# Fitting a minibinder to a NusG-like domain

Oily side chains bind by escaping water, while charged ones pay a price for leaving it unless they find a partner. This site, on the NusG-like N-terminal domain-containing protein of a Clostridiales bacterium, poses both problems at once: leucines and isoleucines lie among arginines, carboxylates and exposed backbone.

The target sequence: MYTYCLFCETAKCRYVAHEVTQRLGCLVISPRQIQHTWQNGKMVDRPRDLLPGYLFLYCEEPTDISQCRYIPGVLRCLKTSEQDYMLTGSDETFALMILQMNGVIGKTPVYEKDQRIRLTEGAFSGLDAVIRKVDHRARRMQIEVPFAKMLVKTWVEYEIVSPDEPAAVFPRRTEGDAGWQETRPTK

The starting binder, 64 residues long: MSDDDLEFEILEITLKNGNVFYVSVLKGSTPNYPPSLVKKIARIKKPVDDSLLMKGFKELLRRR

Predicted starting complex, target first:
């Protein structure tokens, strides 16, 4: 399975996905997650784009996706090198994880200790994901992921899977400790 | 072209490996997947809306 990525105007993602399917015969996925939000005084489940504007292409054969730039709404065909659009390394790992998860991500598991959270070892495996902000009330966090030579930020829901984490907690940078956030609000 | 004027429908795509996806296509179109990629395509009878898509996503998450 060969993987590629397009960046598109968000309002045109469904049209672009349709056109890519018809022109290239590739499976096209816009990764989603389910978020719980307050709306009109009720808690509702709502699908949200994990990476707004990004479409992942999955092709059985090596494919020249450069023609996609002519589809209305395509802003960029992501390059891995000057003349190559095929995703490799961690970018490919991320695309294949999306495919394996059927294009839908549930809540991201985190460890909680001393009013702080951090990603589990399996969360975004093979990626250098960092927690930047935490909304403890909504149980959401902003993660930052290196992807396609950019830093992509997205809000994801989390769930605490172990309040009493074993000593084998994965290491954190001291300056990278920006991902650790107080879970208890100050006044 | 304005996506606001287009009508989309949801298809349930089953790959050869058994993985299931819910994708949007223009209403009435037949997706141009190669036969080696897709095991089954099922057309959703109702017009596409967020609640139908949500049911499909919740079912996929539940099966994990």

Nothing here is measured; every structure and outcome is a computer prediction. A script chooses the substitutions, which are always in the binder. Each mutant is built on and compared with the template, meaning the best design so far.

## 1. Is predicted binding preserved, improved or reduced following F8L+S36N?

Greatly reduced. In the template, F8 on the first strand lies against target R14 and Y15, and loop residue S36 hydrogen-bonds to target E60. Leucine gives up the flat ring and asparagine lengthens the polar side chain. The mutant cannot be placed reliably, so its contacts are unknown.

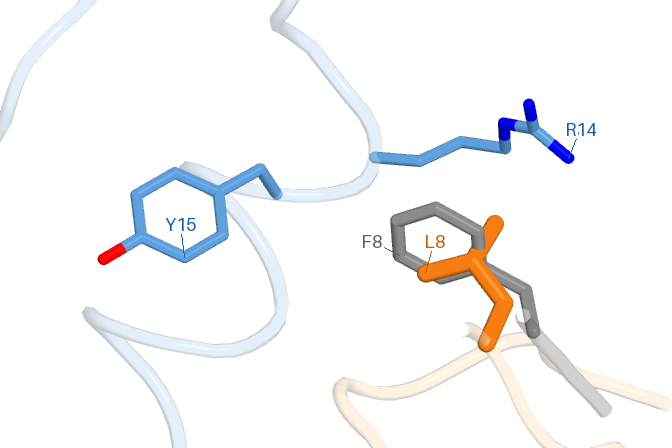
F8L overlaid on the template pose near target R14 and Y15, with the old side chain gray, the new one orange and the target blue. Dashes in these pictures mark polar contacts in a single prediction; the text follows the consensus of the predictions, so the two can differ.

## 2. Is P31S+N32L predicted to bind more tightly than the template?

No, far less tightly, and its position is uncertain. P31 only grazes target T21 and Q22, while N32 hydrogen-bonds with Q22. Serine may loosen this binder loop, and leucine cannot hydrogen-bond through its side chain, but the effects cannot be separated.

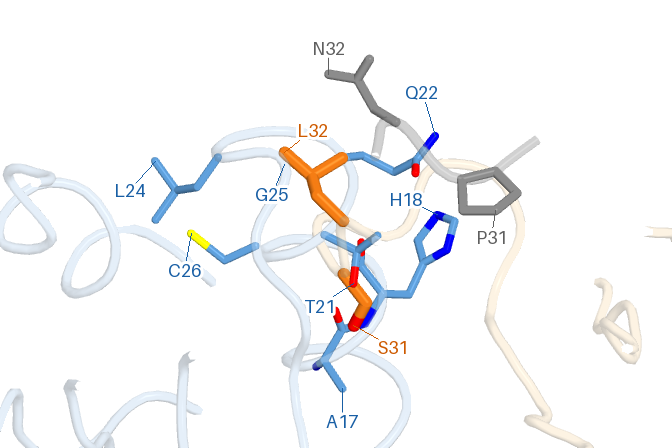
P31S and N32L overlaid on the template pose near target T21 and Q22.

## 3. How does F8H+N19L affect predicted binding strength?

It decreases sharply, with no dependable binding mode. Histidine offers target R14 and Y15 a smaller, more polar ring. On the binder's second strand, leucine removes the amide that N19 uses to hydrogen-bond to the backbone of target L99. Either could be costly.

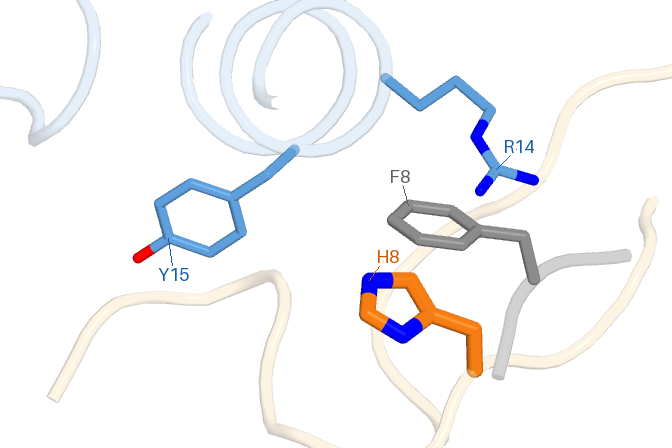
F8H overlaid on the template pose near target R14 and Y15.

## 4. Is predicted binding diminished in L60E+R64V?

Yes, severely, and no clear complex forms. L60 in the binder's helix rests on target N102, and terminal R64 hydrogen-bonds to the backbone of target M101 and V104. Glutamate may be unwelcome near backbone carbonyls, and valine lacks arginine's reach and donors.

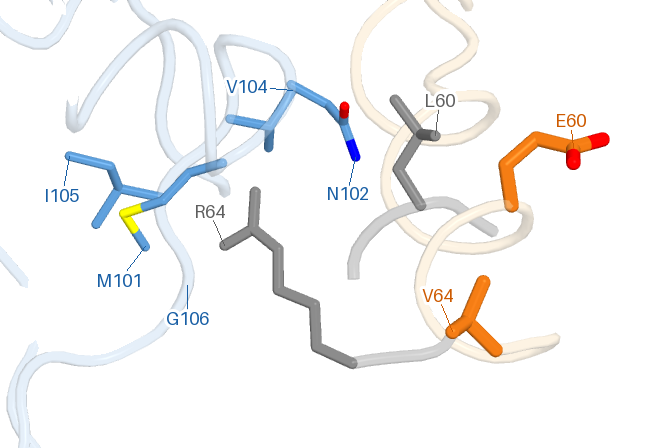
L60E and R64V overlaid on the template pose near target M101, N102 and V104.

## 5. Does L26F+L37F preserve, improve or reduce modelled binding?

It reduces it greatly, leaving the docking unresolved. L26 on the second strand meets target H18, and loop residue L37 leans on target E60. Both stay hydrophobic but gain bulk, so crowding at one of them is plausible.

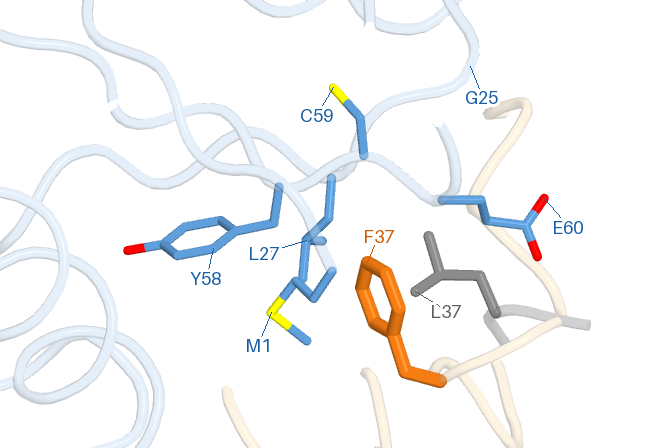
L37F with target M1, L27, Y58 and E60.

## 6. Is V25W+N32V expected to bind more tightly than the template?

No, much less tightly, with no trustworthy placement. V25 hardly reaches target H18, so a bulky tryptophan might disturb the binder's own fold. Valine removes the amide that N32 presents to target Q22, though this pair cannot show whether that matters.

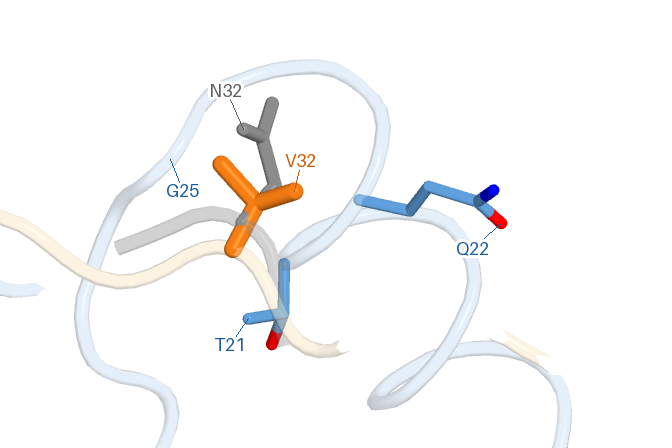
N32V with target T21, Q22 and G25.

## 7. What does F8H+N32T do to computed binding strength?

It decreases steeply, and the binder's location is unclear. Threonine offers target Q22 a shorter polar group, while histidine again replaces the phenyl ring beside target R14. F8H is shared with mutant 3, which makes it a suspect without isolating it.

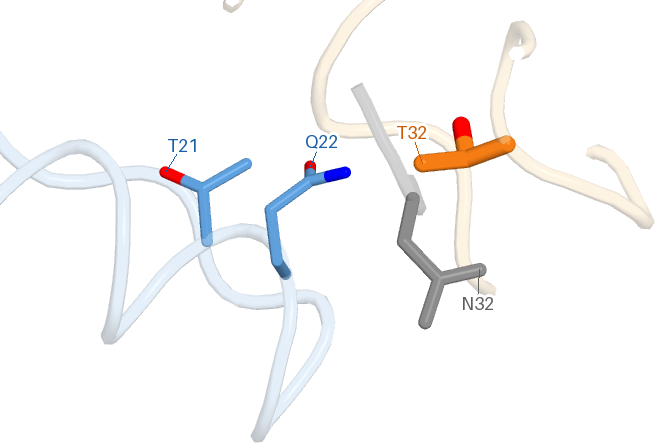
N32T overlaid on the template pose near target T21 and Q22.

## 8. Is modelled binding diminished in F21T+L37S?

Yes, heavily, with no convincing complex. F21 on the second strand covers target L27, I29, L99 and N102, a mostly oily patch. Threonine would cover less of it, and serine strips hydrophobic surface from the loop near target E60.

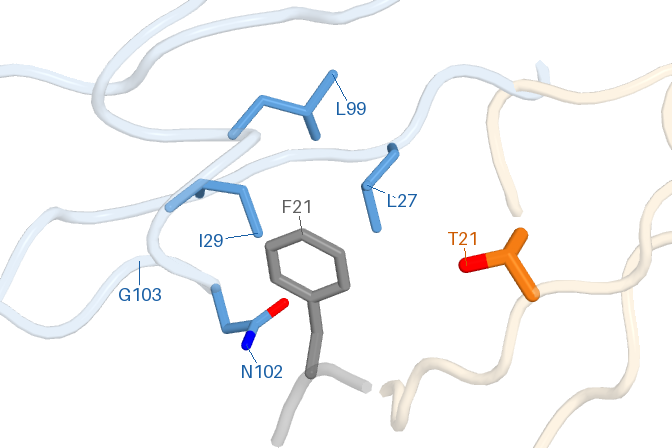
F21T overlaid on the template pose near target L27, I29, L99 and N102.

## 9. Is predicted binding preserved, improved or reduced following F21K+K58R?

Greatly reduced, and the arrangement is uncertain. In the binder's helix, K58 forms a salt bridge with target D45, which arginine could in principle keep. The likelier culprit is lysine at 21, bringing an unpaired charge to target L27 and I29.

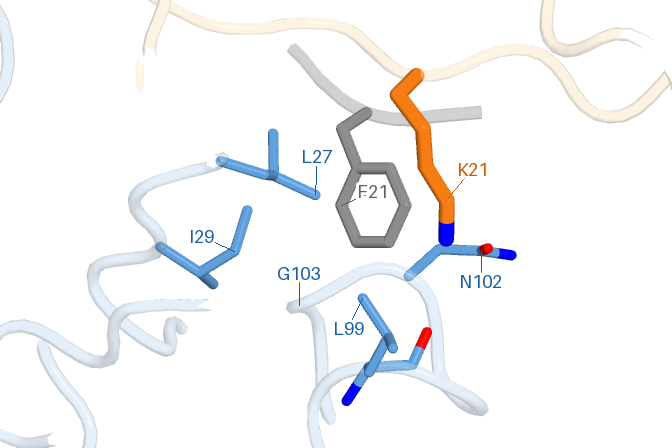
F21K overlaid on the template pose near target L27, I29 and L99.

## 10. Is L15K+S36R predicted to bind more tightly than the template?

No, far less tightly, without settling into place. L15 on the first strand touches target L27, a poor partner for lysine. Arginine at 36 might complement target E60, but is much longer than the serine it replaces.

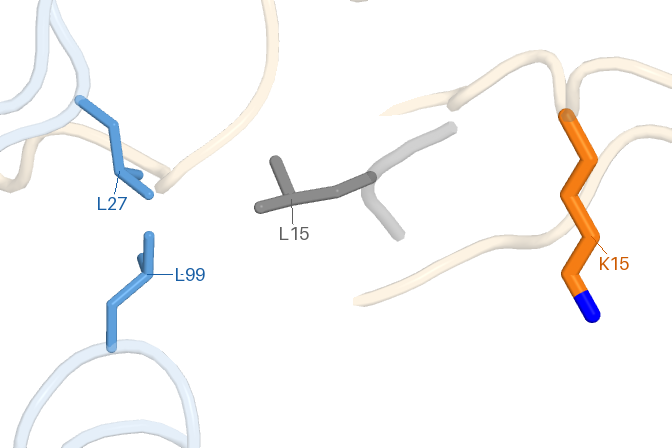
L15K overlaid on the template pose near target L27 and L99.

## 11. How does L26A+L37S affect expected binding strength?

It decreases sharply, with no reliable geometry. Both leucines shrink, leaving less surface to bury against target H18 and E60. L37S also appears in mutant 8, although neither pair tests it alone.

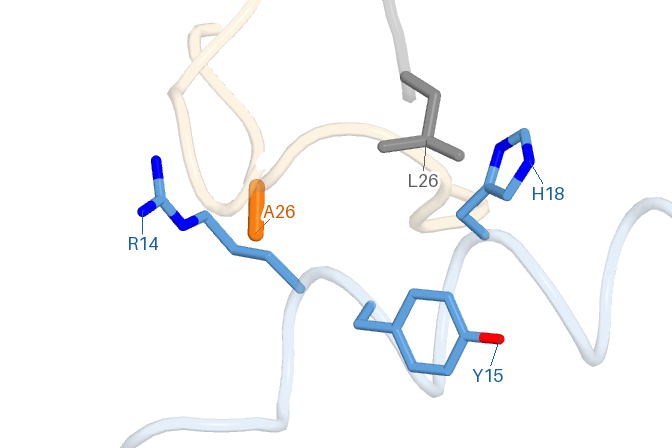
L26A overlaid on the template pose near target R14, Y15 and H18.

## 12. Is predicted binding diminished in F21L+S24E?

No, it is enhanced. L21 keeps phenylalanine's contacts with target L27, I29 and N102, giving up L99. On the same strand, S24 merely rests against target R14, whereas E24 forms salt bridges with both R14 and R32.

Elsewhere, binder D3 gains hydrogen bonds to the target backbone at A11, C13 and R14, while binder F8 leaves target Y15 and binder L26 loses its backbone bond to target H18. Charge pairing is an appealing explanation, but neither substitution is isolated. F21L+S24E becomes the template.

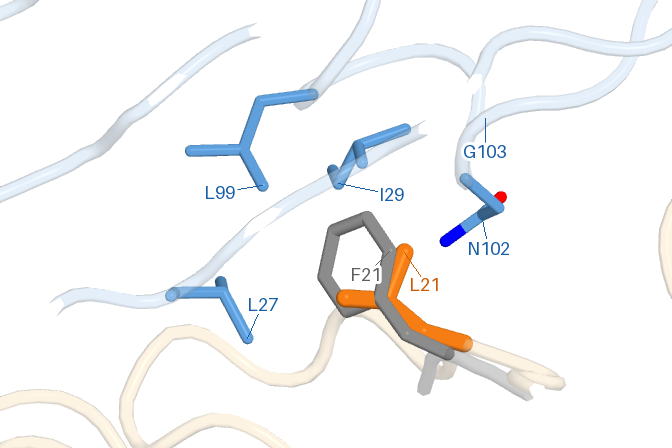
F21L with target L27, I29, L99 and N102.

## 13. Does L15W+E24D preserve, improve or reduce computed binding?

It reduces it greatly. W15 still touches target L27 but loses L99, which L15 reaches in this template. D24 keeps the salt bridge to target R32 but not to R14, probably because aspartate is a carbon shorter. Binder N19 and V20 also lose hydrogen bonds to target L99 and N102.

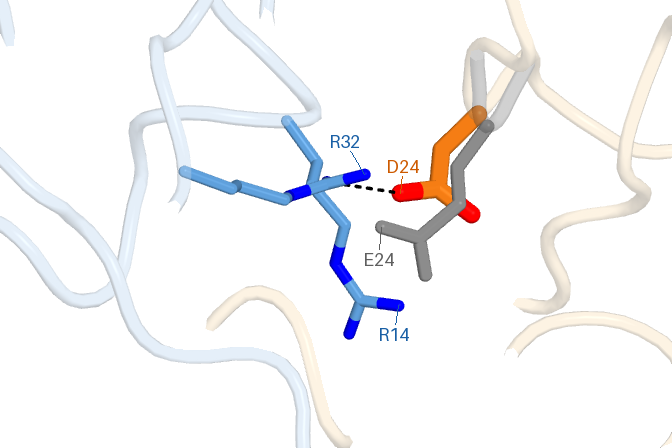
E24D with target R14 and R32.

## 14. Is F8Y+R64L expected to bind more tightly than the template?

No, much less tightly. Y8 stays against target R14 and adds a hydrogen bond to the backbone of target Y15. However, L64 makes no lasting contact where arginine bonds to target M101 and N102, and binder D3 loses its new hydrogen bonds. The losses seem to outweigh the gain.

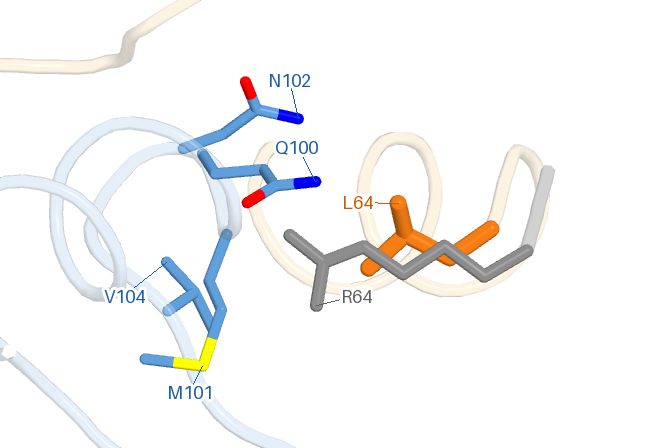
R64L with target M101, N102 and V104.

## 15. What does L15F+R64L do to predicted binding strength?

It decreases steeply, and the binder finds no definite seat. Phenylalanine adds bulk beside target L27 and L99, and leucine again removes arginine's donors near target M101. Both positions have featured in earlier setbacks, so the blame is unresolved.

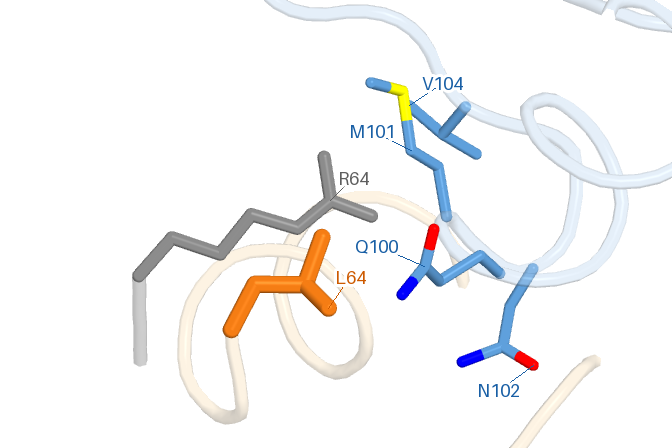
R64L with target Q100, M101 and N102.

## 16. Is modelled binding diminished in L26F+V48A?

No, it is about the same. F26 keeps target H18 and reaches Y15, while binder L6 loses Y15, perhaps an even trade. Loop position 48 makes no persistent target contact either way. This points toward L37F as the trouble in mutant 5, although the template differs. Neither substitution is kept.

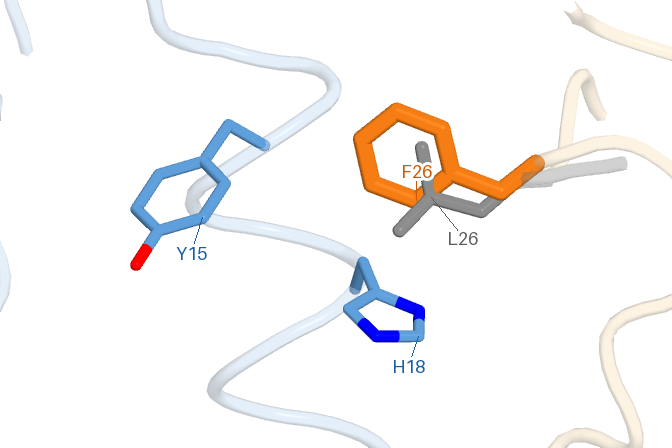
L26F with target Y15 and H18.

## 17. Is predicted binding preserved, improved or reduced following N32V+L60A?

Improved. V32 abandons asparagine's hydrogen bonds with target Q22 and only brushes T21 and G25. A60 replaces leucine's side-chain contact with a backbone hydrogen bond to target N102. Binder N19 switches its hydrogen bond from target L99 to N102, while binder V20 loses its bond to N102 and binder L15 leaves target L27.

The smaller alanine may let the helix approach more closely, but these exchanges do not clearly explain the gain. The Q22 bonds are evidently dispensable here, which casts suspicion on V25W in mutant 6. N32V+L60A joins the template.

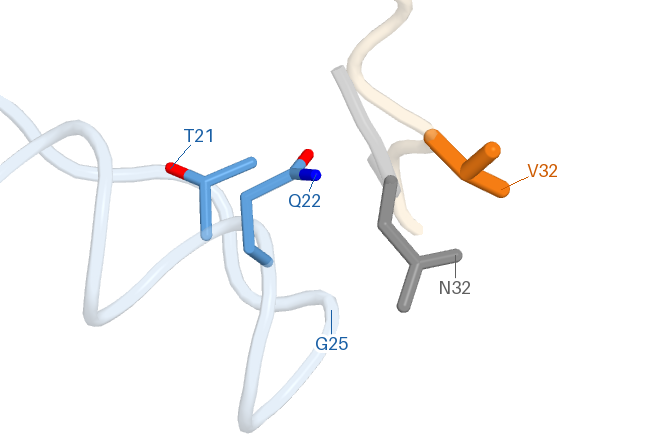
N32V with target T21, Q22 and G25.

## 18. Is N19L+S36H predicted to bind more tightly than the template?

No, far less tightly. L19 trades its hydrogen bond with target N102 for contact with L99 and Q100. H36 still bonds to target E60, but no longer through its backbone. Binder A60 also loses its bond to target N102, although binder V20 regains one. Rearranged hydrogen bonding may be the cost, and the template stays.

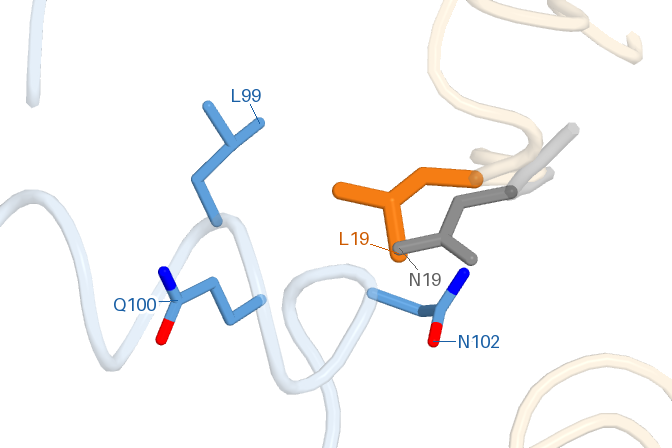
N19L with target L99, Q100 and N102, the old binder overlaid on the new pose.

## What this target wants from a binder

The best design carries F21L+S24E+N32V+L60A. It has a confidently modelled interface and is predicted to bind far better than the start.

Its sequence: MSDDDLEFEILEITLKNGNVLYVEVLKGSTPVYPPSLVKKIARIKKPVDDSLLMKGFKEALRRR

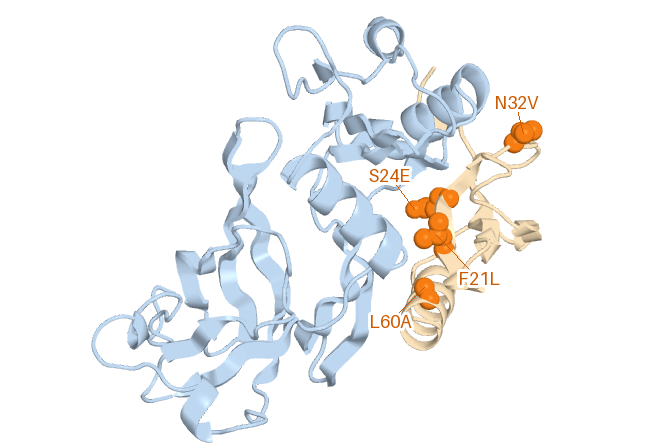
The final complex, with the target pale blue, the binder pale orange and side chains that differ from the start as orange spheres.

The predictions favor a hydrophobic side chain at binder position 21, such as leucine, over target L27 and I29, and a glutamate at 24 long enough to reach target R14 and R32. Near target N102 they favor asparagine at 19 and alanine at 60. Serine at 36 suits target E60, leucine or phenylalanine at 26 suits target H18, and position 32 need not be polar.

The binder's helix supplies another broad contact. Its M54, F57 and L61 together cover target I34, P47 and V104, while its K58 pairs with target D45. Those hydrophobic residues are never varied, so their importance is inferred from structure alone.

The predictions also favor keeping binder F8, L15, L37 and R64, since every mutant altering them fares much worse. They argue against polar or charged side chains on the oily patch, a shorter acid at 24, and larger residues at 15 or 36. Because all substitutions come in pairs, each single-position preference remains an inference.